Q: The target is a TlpA family protein disulfide reductase from a Nitrospirota bacterium: MIKNLKAWLVIVIAITSCSGKKMEPPPLQEPKPAPQLSFSEASGGKISLSELKGRPVMVNFWATWCVPCRKEMPTLDRFLKDRKETGLEILLVNYKESKKIVDNFMEKKDFSFKVLMDESGEAANKFGVFGLPTTYFISRQGDIIYTHIGELTDEILYLRFKSILGAES

The starting design is a 67-residue minibinder: MSILEKYKARLRELVENGASAEEYYELMEEFQEELGYPNYEEDPEIEEFLKEFYKDLMEAAEEEARQ

Here is the predicted structure of the unmutated complex.
Amino acid sequence: MIKNLKAWLVIVIAITSCSGKKMEPPPLQEPKPAPQLSFSEASGGKISLSELKGRPVMVNFWATWCVPCRKEMPTLDRFLKDRKETGLEILLVNYKESKKIVDNFMEKKDFSFKVLMDESGEAANKFGVFGLPTTYFISRQGDIIYTHIGELTDEILYLRFKSILGAES
Amino acid sequence: MSILEKYKARLRELVENGASAEEYYELMEEFQEELGYPNYEEDPEIEEFLKEFYKDLMEAAEEEARQ
């Protein structure tokens, strides 16, 4: 009998940890290589993900009209600034907006992100983005080990970034 | 009718017609072009529209993923 997709709803991971609720973080996804892509930087020039191997990377897809995208930016910026010694890069990849829109939005903002353009939406398609914001957590080896759809919080950032550093692979 | 009211009406049509996520992105591109690069954070009526737009777009995208 072929299991339909709804049958996986009955798999209850936390059926009763007798240990109560001291939290195990949700499991990381199975590592897979990030798509090999180059991005145009909003500031001019290009960057490729292969140039960032050896560093932990977060790739965040956003747009200026995306309210939760904008809401999380101060949290992401603070997180990045607090962890510069790890080599962390946070790449804000703008979804299908013009450079002028992005430049106007970023004017007067003092963020440390690299702001990248995806004017065609091709990068989002190759990553499998279907909603914004979506953030890919990429290990030093260049593998996606966690994908977060929706607004990030300090708690999620702390747990998942610590997992990236612990994975080492 | 203001630009905002025009696009509120167009958003409602997309919802009623079960439009694709791509149609929502096309609507937003037209809205931005017609509006002329506003600072969304400073206009509470536009912010409220964007919250509604975001919710409706995400629902459409989730529906497409289930198909």
């Amino acid at each position: 009998m072929i299991k339909n997709l709804k049958a996986w709803l009955v798999i209850v991971i936390a059926i009763t940890s007798c240990s109560g609720k001291k939290m195990e973080p949700p499991p990381l996804q199975e590592p897979k290589p990030a798509p090999q892509l180059s991005f145009s930087e909003a500031s001019g020039g290009k960057i490729s993900l292969s140039e960032l191997k050896g560093r932990p990377v977060m790739v965040n897809f956003w747009a200026t009209w995306c309210v939760p995208c904008r809401k999380e930016m101060p949290t992401l910026d603070r997180f990045l600034k607090d962890r510069k010694e790890t080599g962390l890069e946070i790449l804000l990849v703008n979804y299908k907006e013009s450079k002028k829109i992005v430049d106007n939005f970023m004017e007067k903002k003092d963020f440390s992100f690299k702001v990248l353009m995806d004017e065609s939406g091709e990068a989002a398609n190759k990553f499998g983005v279907f909603g914004l914001p979506t953030t890919y957590f990429i290990s030093r080896q260049g593998d996606i080990i966690y994908t977060h759809i929706g607004e990030l919080t300090d708690e999620i950032l702390y747990l998942r970034f610590k997992s990236i550093l612990g994975a080492e692979s | 009718m203001s630009i905002l009211e025009k696009y509120k009406a167009r958003l409602r049509e997309l919802v009623e017609n079960g439009a694709s996520a791509e149609e929502y992105y096309e609507l937003m591109e037209e809205f931005q072009e017609e509006l002329g690069y506003p600072n969304y954070e400073e206009d509470p009526e536009i912010e409220e529209f964007l919250k509604e737009f975001y919710k409706d777009l995400m629902e459409a995208a989730e529906e497409e993923a289930r198909q």

How does it sit?

A: Its second and third helices and their connecting loop face the target. Binder residues Y25, M28, Y40, L50, F53 and L57 surround target W65, while binder E41 and E47 pair with target R70. All structures and outcomes here come from computation, not from an assay.

Q: The first step is Y37→D with L50→W. Loop residue Y37 lies against target K100 and I101, and L50, in helix 3, against W65. Is predicted binding enhanced?

A: No, greatly diminished. No reliable pose emerges. Aspartate may offer too little packing surface, or tryptophan may crowd target W65.

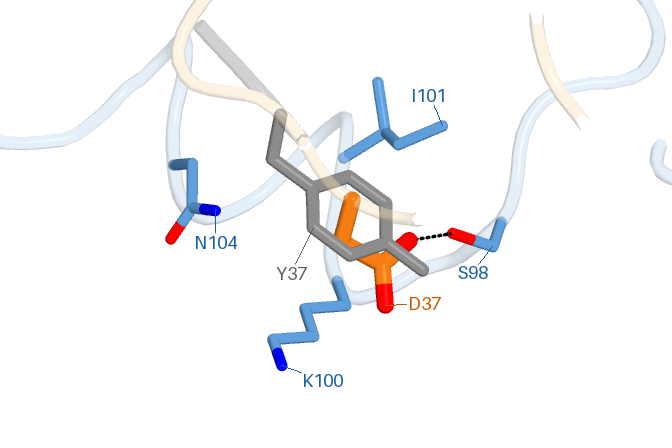
Binder Y37→D, with the old side chain gray, the new one orange, and target K100, I101 and N104 blue. Only one of the repeated predictions is pictured each time, with dashes for its possible hydrogen bonds; only those that persist from model to model count as bonds in the text.

Q: In helix 3, E47→D shortens the partner of target R70, and Y54→E replaces a ring touching target C66, P68 and L132. Is this variant predicted to bind more strongly?

A: No, it appears to bind far more weakly, with no dependable placement. A charge probably suits that nonpolar patch badly, and the shorter acid may not reach R70.

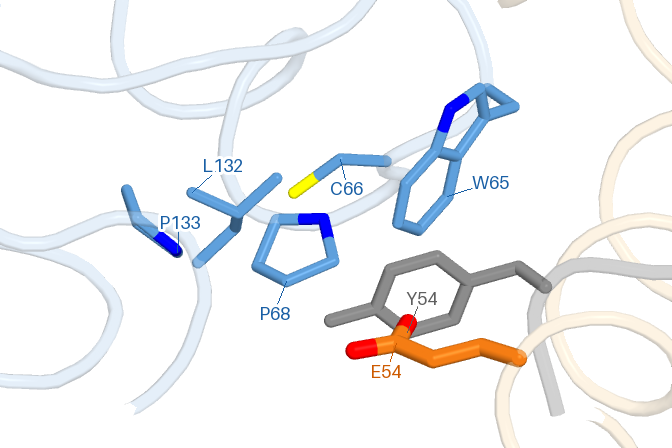
Binder Y54→E beside target C66, P68 and L132.

Q: Y25, in helix 2, rests on target W65 and Y95. Does Y25→H, with E47→I at the salt bridge to R70, undermine what the parent sequence, the best so far, does well?

A: Yes, severely, in the prediction. The pose becomes uncertain. Histidine offers less nonpolar surface and isoleucine cannot pair with arginine, so either could matter.

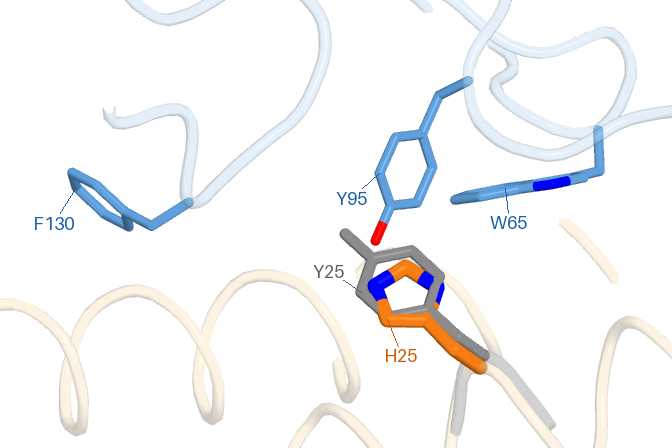
Binder Y25→H, overlaid on the earlier pose, near target W65, Y95 and F130.

Q: Loop residue E41 forms salt bridges with target R70 and K109, and L57, in helix 3, touches W65. Might E41→L with L57→I bind more poorly?

A: Yes, much poorer binding is expected, with no clear docking. Lost charge pairing is one plausible cause, and altered branching beside target W65 another.

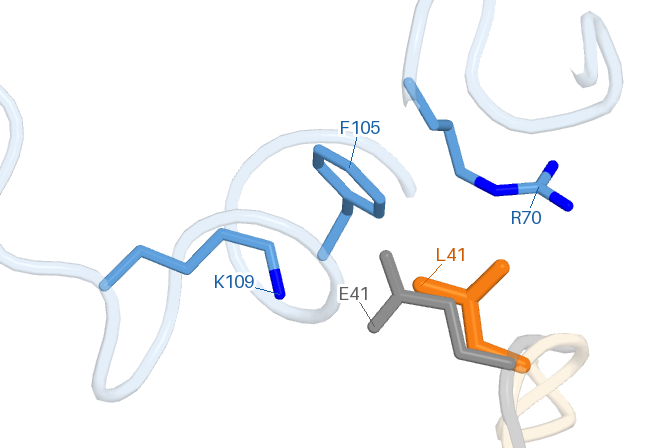
Binder E41→L, overlaid on the earlier pose, near target R70, F105 and K109.

Q: Y40, in the loop, covers target T64 and W65. Is predicted binding enhanced by Y40→L alone?

A: No, diminished. Leucine keeps the contact with W65 but loses T64, suggesting that it takes the longer, flat ring to span both.

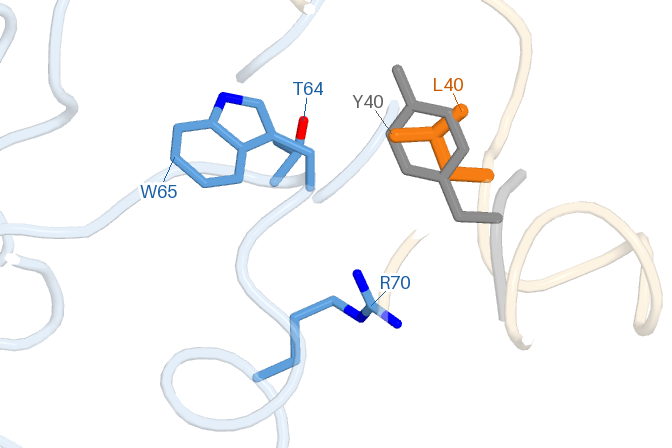
Binder Y40→L beside target T64, W65 and R70.

Q: Y25→R and E47→M replace the ring on target W65 and Y95 and the acid facing R70. Is stronger binding predicted?

A: No, it appears far weaker, and the binder cannot be placed reliably. Arginine may be a poor substitute for aromatic packing, and methionine has no charge to offer R70.

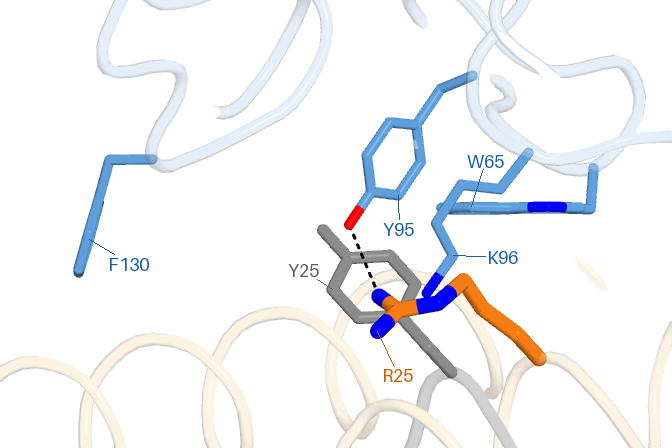
Binder Y25→R near target W65, Y95 and K96.

Q: E41→L removes the acid pairing with target R70 and K109, and Y54→R the ring on C66, P68 and L132. Do they undermine the parent sequence?

A: Yes, predicted binding falls sharply, leaving no trustworthy pose. Both swaps make the binder more positive, which may be unwelcome at a site containing basic residues.

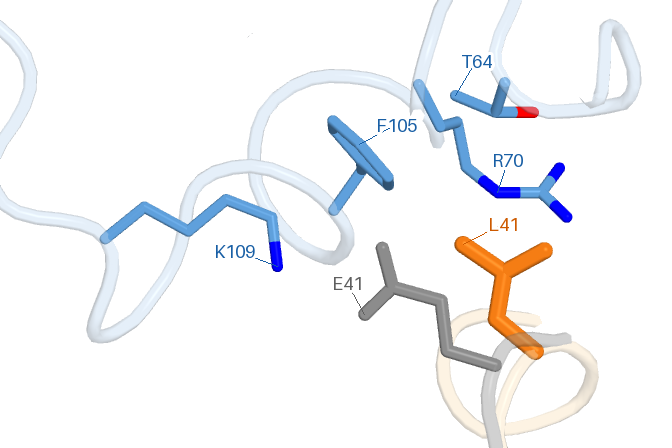
Binder E41→L, overlaid on the earlier pose, with target T64, R70 and K109.

Q: Y37→V puts a smaller side chain where tyrosine meets target K100 and I101. Might it bind more poorly?

A: No; it should bind better, by the prediction. Valine sits against target K100 and N104, so a compact nonpolar group may fit this helix surface more comfortably. The swap enters the parent sequence.

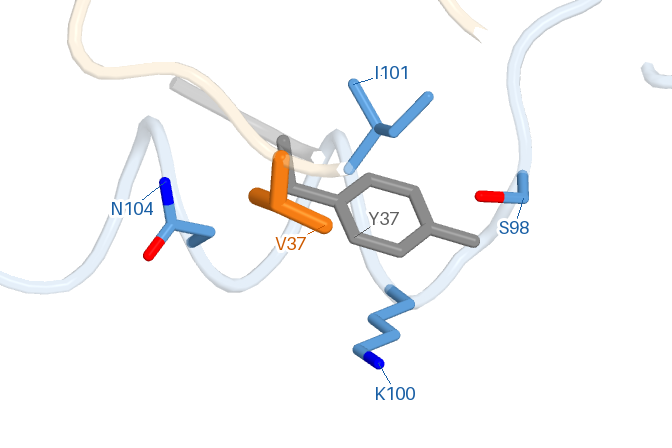
Binder Y37→V beside target K100, I101 and N104.

Q: Y25→W and M28→F enlarge two helix 2 residues touching target W65, the first also touching Y95. Is predicted binding enhanced?

A: No, greatly diminished, with no convincing pose. The space around W65 may not accept more bulk, though neither swap can be blamed alone.

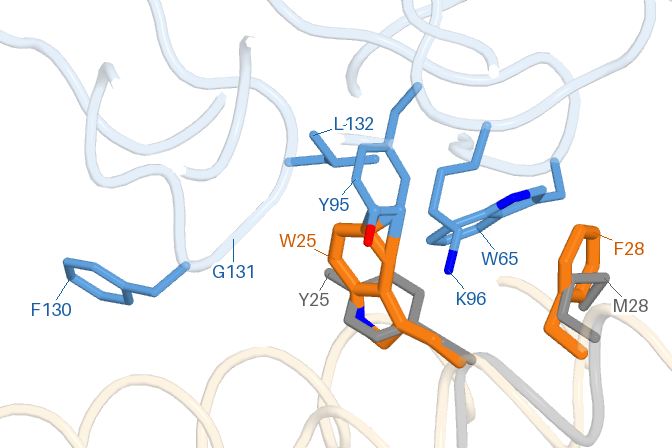
Binder Y25→W and M28→F near target W65, Y95 and F130.

Q: Y25→H now comes with E47→R, again changing the contacts with target W65, Y95 and R70. Is this predicted to bind more strongly?

A: No, it appears to bind much more weakly. Its placement is unresolved. Arginine could repel target R70, adding to any packing lost with histidine.

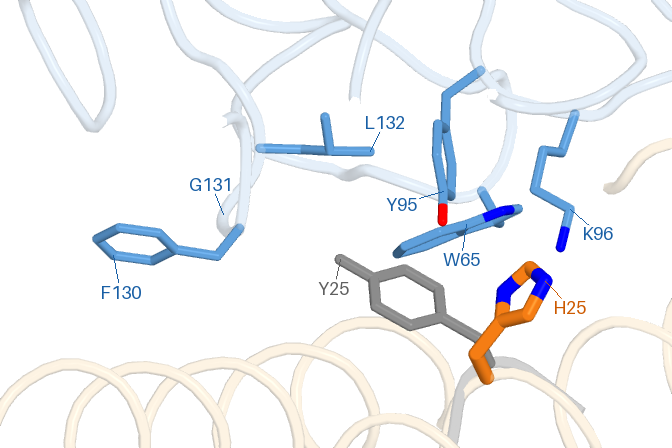
Binder Y25→H, overlaid on the earlier pose, with target W65, Y95 and F130.

Q: V37 touches target K100 and N104, and E47 still pairs with R70. Does V37→M with E47→V undermine the parent sequence?

A: Yes, heavily, as modelled. The binder adopts a different pose, where M37 has no lasting contact and V47 only grazes target F130. Losing the salt bridge, the compact loop contact or both may free it to shift.

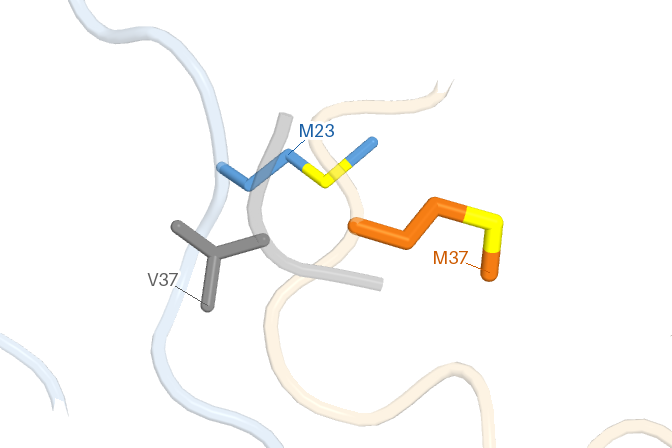
Binder V37→M near target M23, with the old binder overlaid on the new pose.

Q: Y40→L changes the ring on target T64 and W65, and K51→E a helix 3 residue lying on V67. Might the pair bind more poorly?

A: Yes, poorer binding is expected. Binder E51 still meets target V67, while L40 again loses T64. Since Y40→L is unfavorable alone, it could account for the decline.

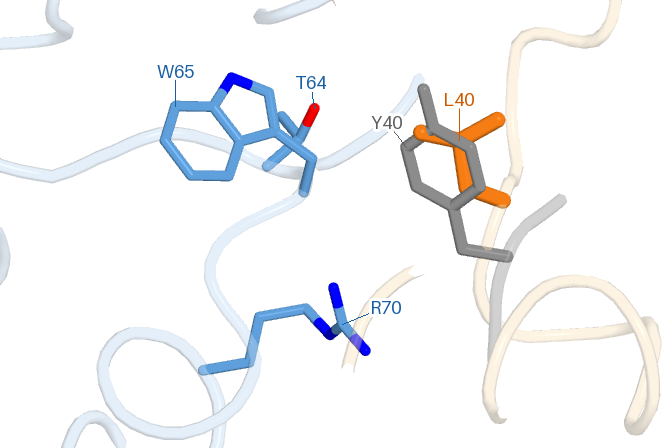
Binder Y40→L with target T64, W65 and R70.

Q: A61, in helix 3, just brushes target F130. Is predicted binding enhanced by A61→V?

A: Yes, enhanced. Valine makes fuller contact with F130, its two extra methyl groups probably closing a gap beside the ring. It is carried forward.

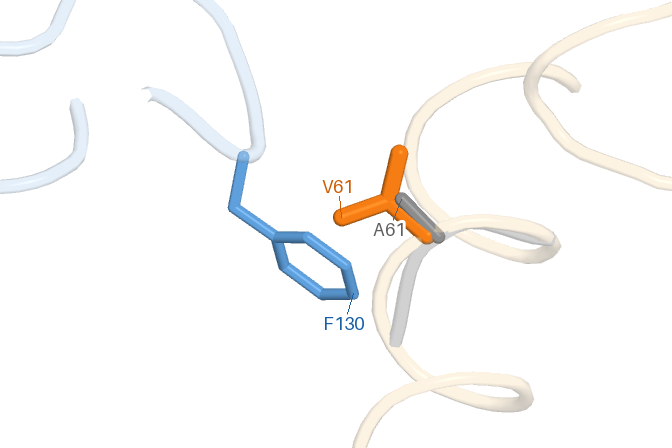
Binder A61→V beside target F130, with the old binder overlaid on the new pose.

Q: Y7→N, in helix 1, and E33→K, in helix 2, change residues with no persistent target contact. Is stronger binding predicted?

A: Yes, it appears to bind more strongly. Neither new residue engages the target consistently, so the contacts do not explain the gain. Both join the parent sequence.

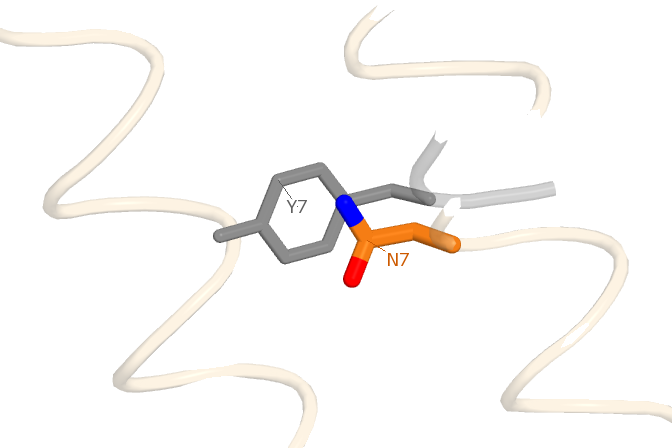
Binder Y7→N, with no target residue near enough to draw.

Q: V37 now touches target K100, I101 and N104. Does restoring tyrosine with V37→Y undermine the parent sequence?

A: Yes, the predicted loss is large. Tyrosine keeps K100 and I101 but not N104, and binder A21 loses its contact with target F130. The bulkier ring may alter how the whole binder sits.

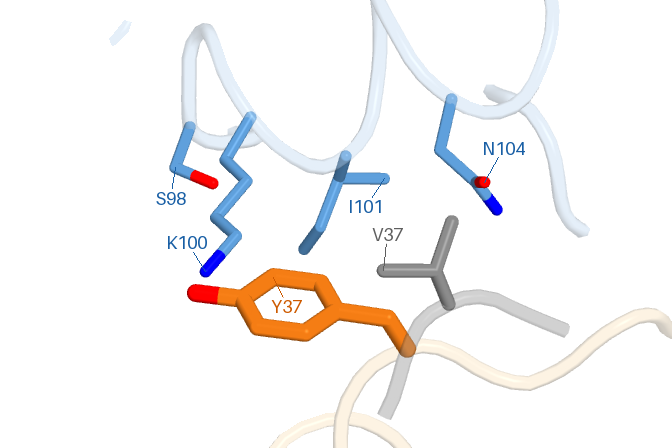
Binder V37→Y beside target K100, I101 and N104.

Q: Y54 lies on target C66, P68 and L132, and hydrogen-bonds to the backbone of L132. Might Y54→F bind more poorly?

A: Yes, poorer binding is expected. Phenylalanine keeps that packing and adds target W65, but loses the hydrogen bond. The hydroxyl therefore seems to matter in its own right.

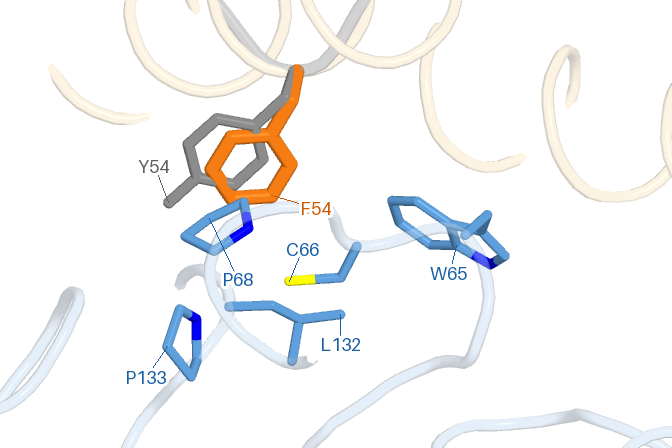
Binder Y54→F near target W65, C66, P68 and L132, with the old binder overlaid on the new pose.

Q: Which design is best overall?

A: The one carrying Y7→N, E33→K, Y37→V and A61→V, predicted to bind far better than the start: MSILEKNKARLRELVENGASAEEYYELMEEFQKELGVPNYEEDPEIEEFLKEFYKDLMEAVEEEARQ

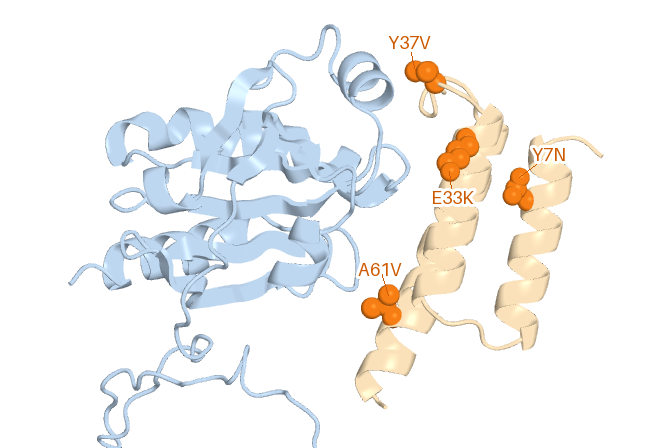
The final complex, with the target pale blue, the binder pale orange and the changed side chains as orange spheres.

Q: What does this target want from a binder?

A: The predictions favor enclosing target W65 with the aromatic and nonpolar binder residues Y25, M28, Y40, L50, F53 and L57. Single swaps support tyrosine at 40 to span target T64 and W65, tyrosine at 54 to bond with the L132 backbone, compact valine at 37 against K100 and N104, and valine at 61 against F130.

They also appear to favor acids at binder 41 and 47, facing target K109 and R70, although those positions change only in paired swaps. With the same caution, they argue against extra bulk around target W65 and against charges at binder 25, 37 or 54.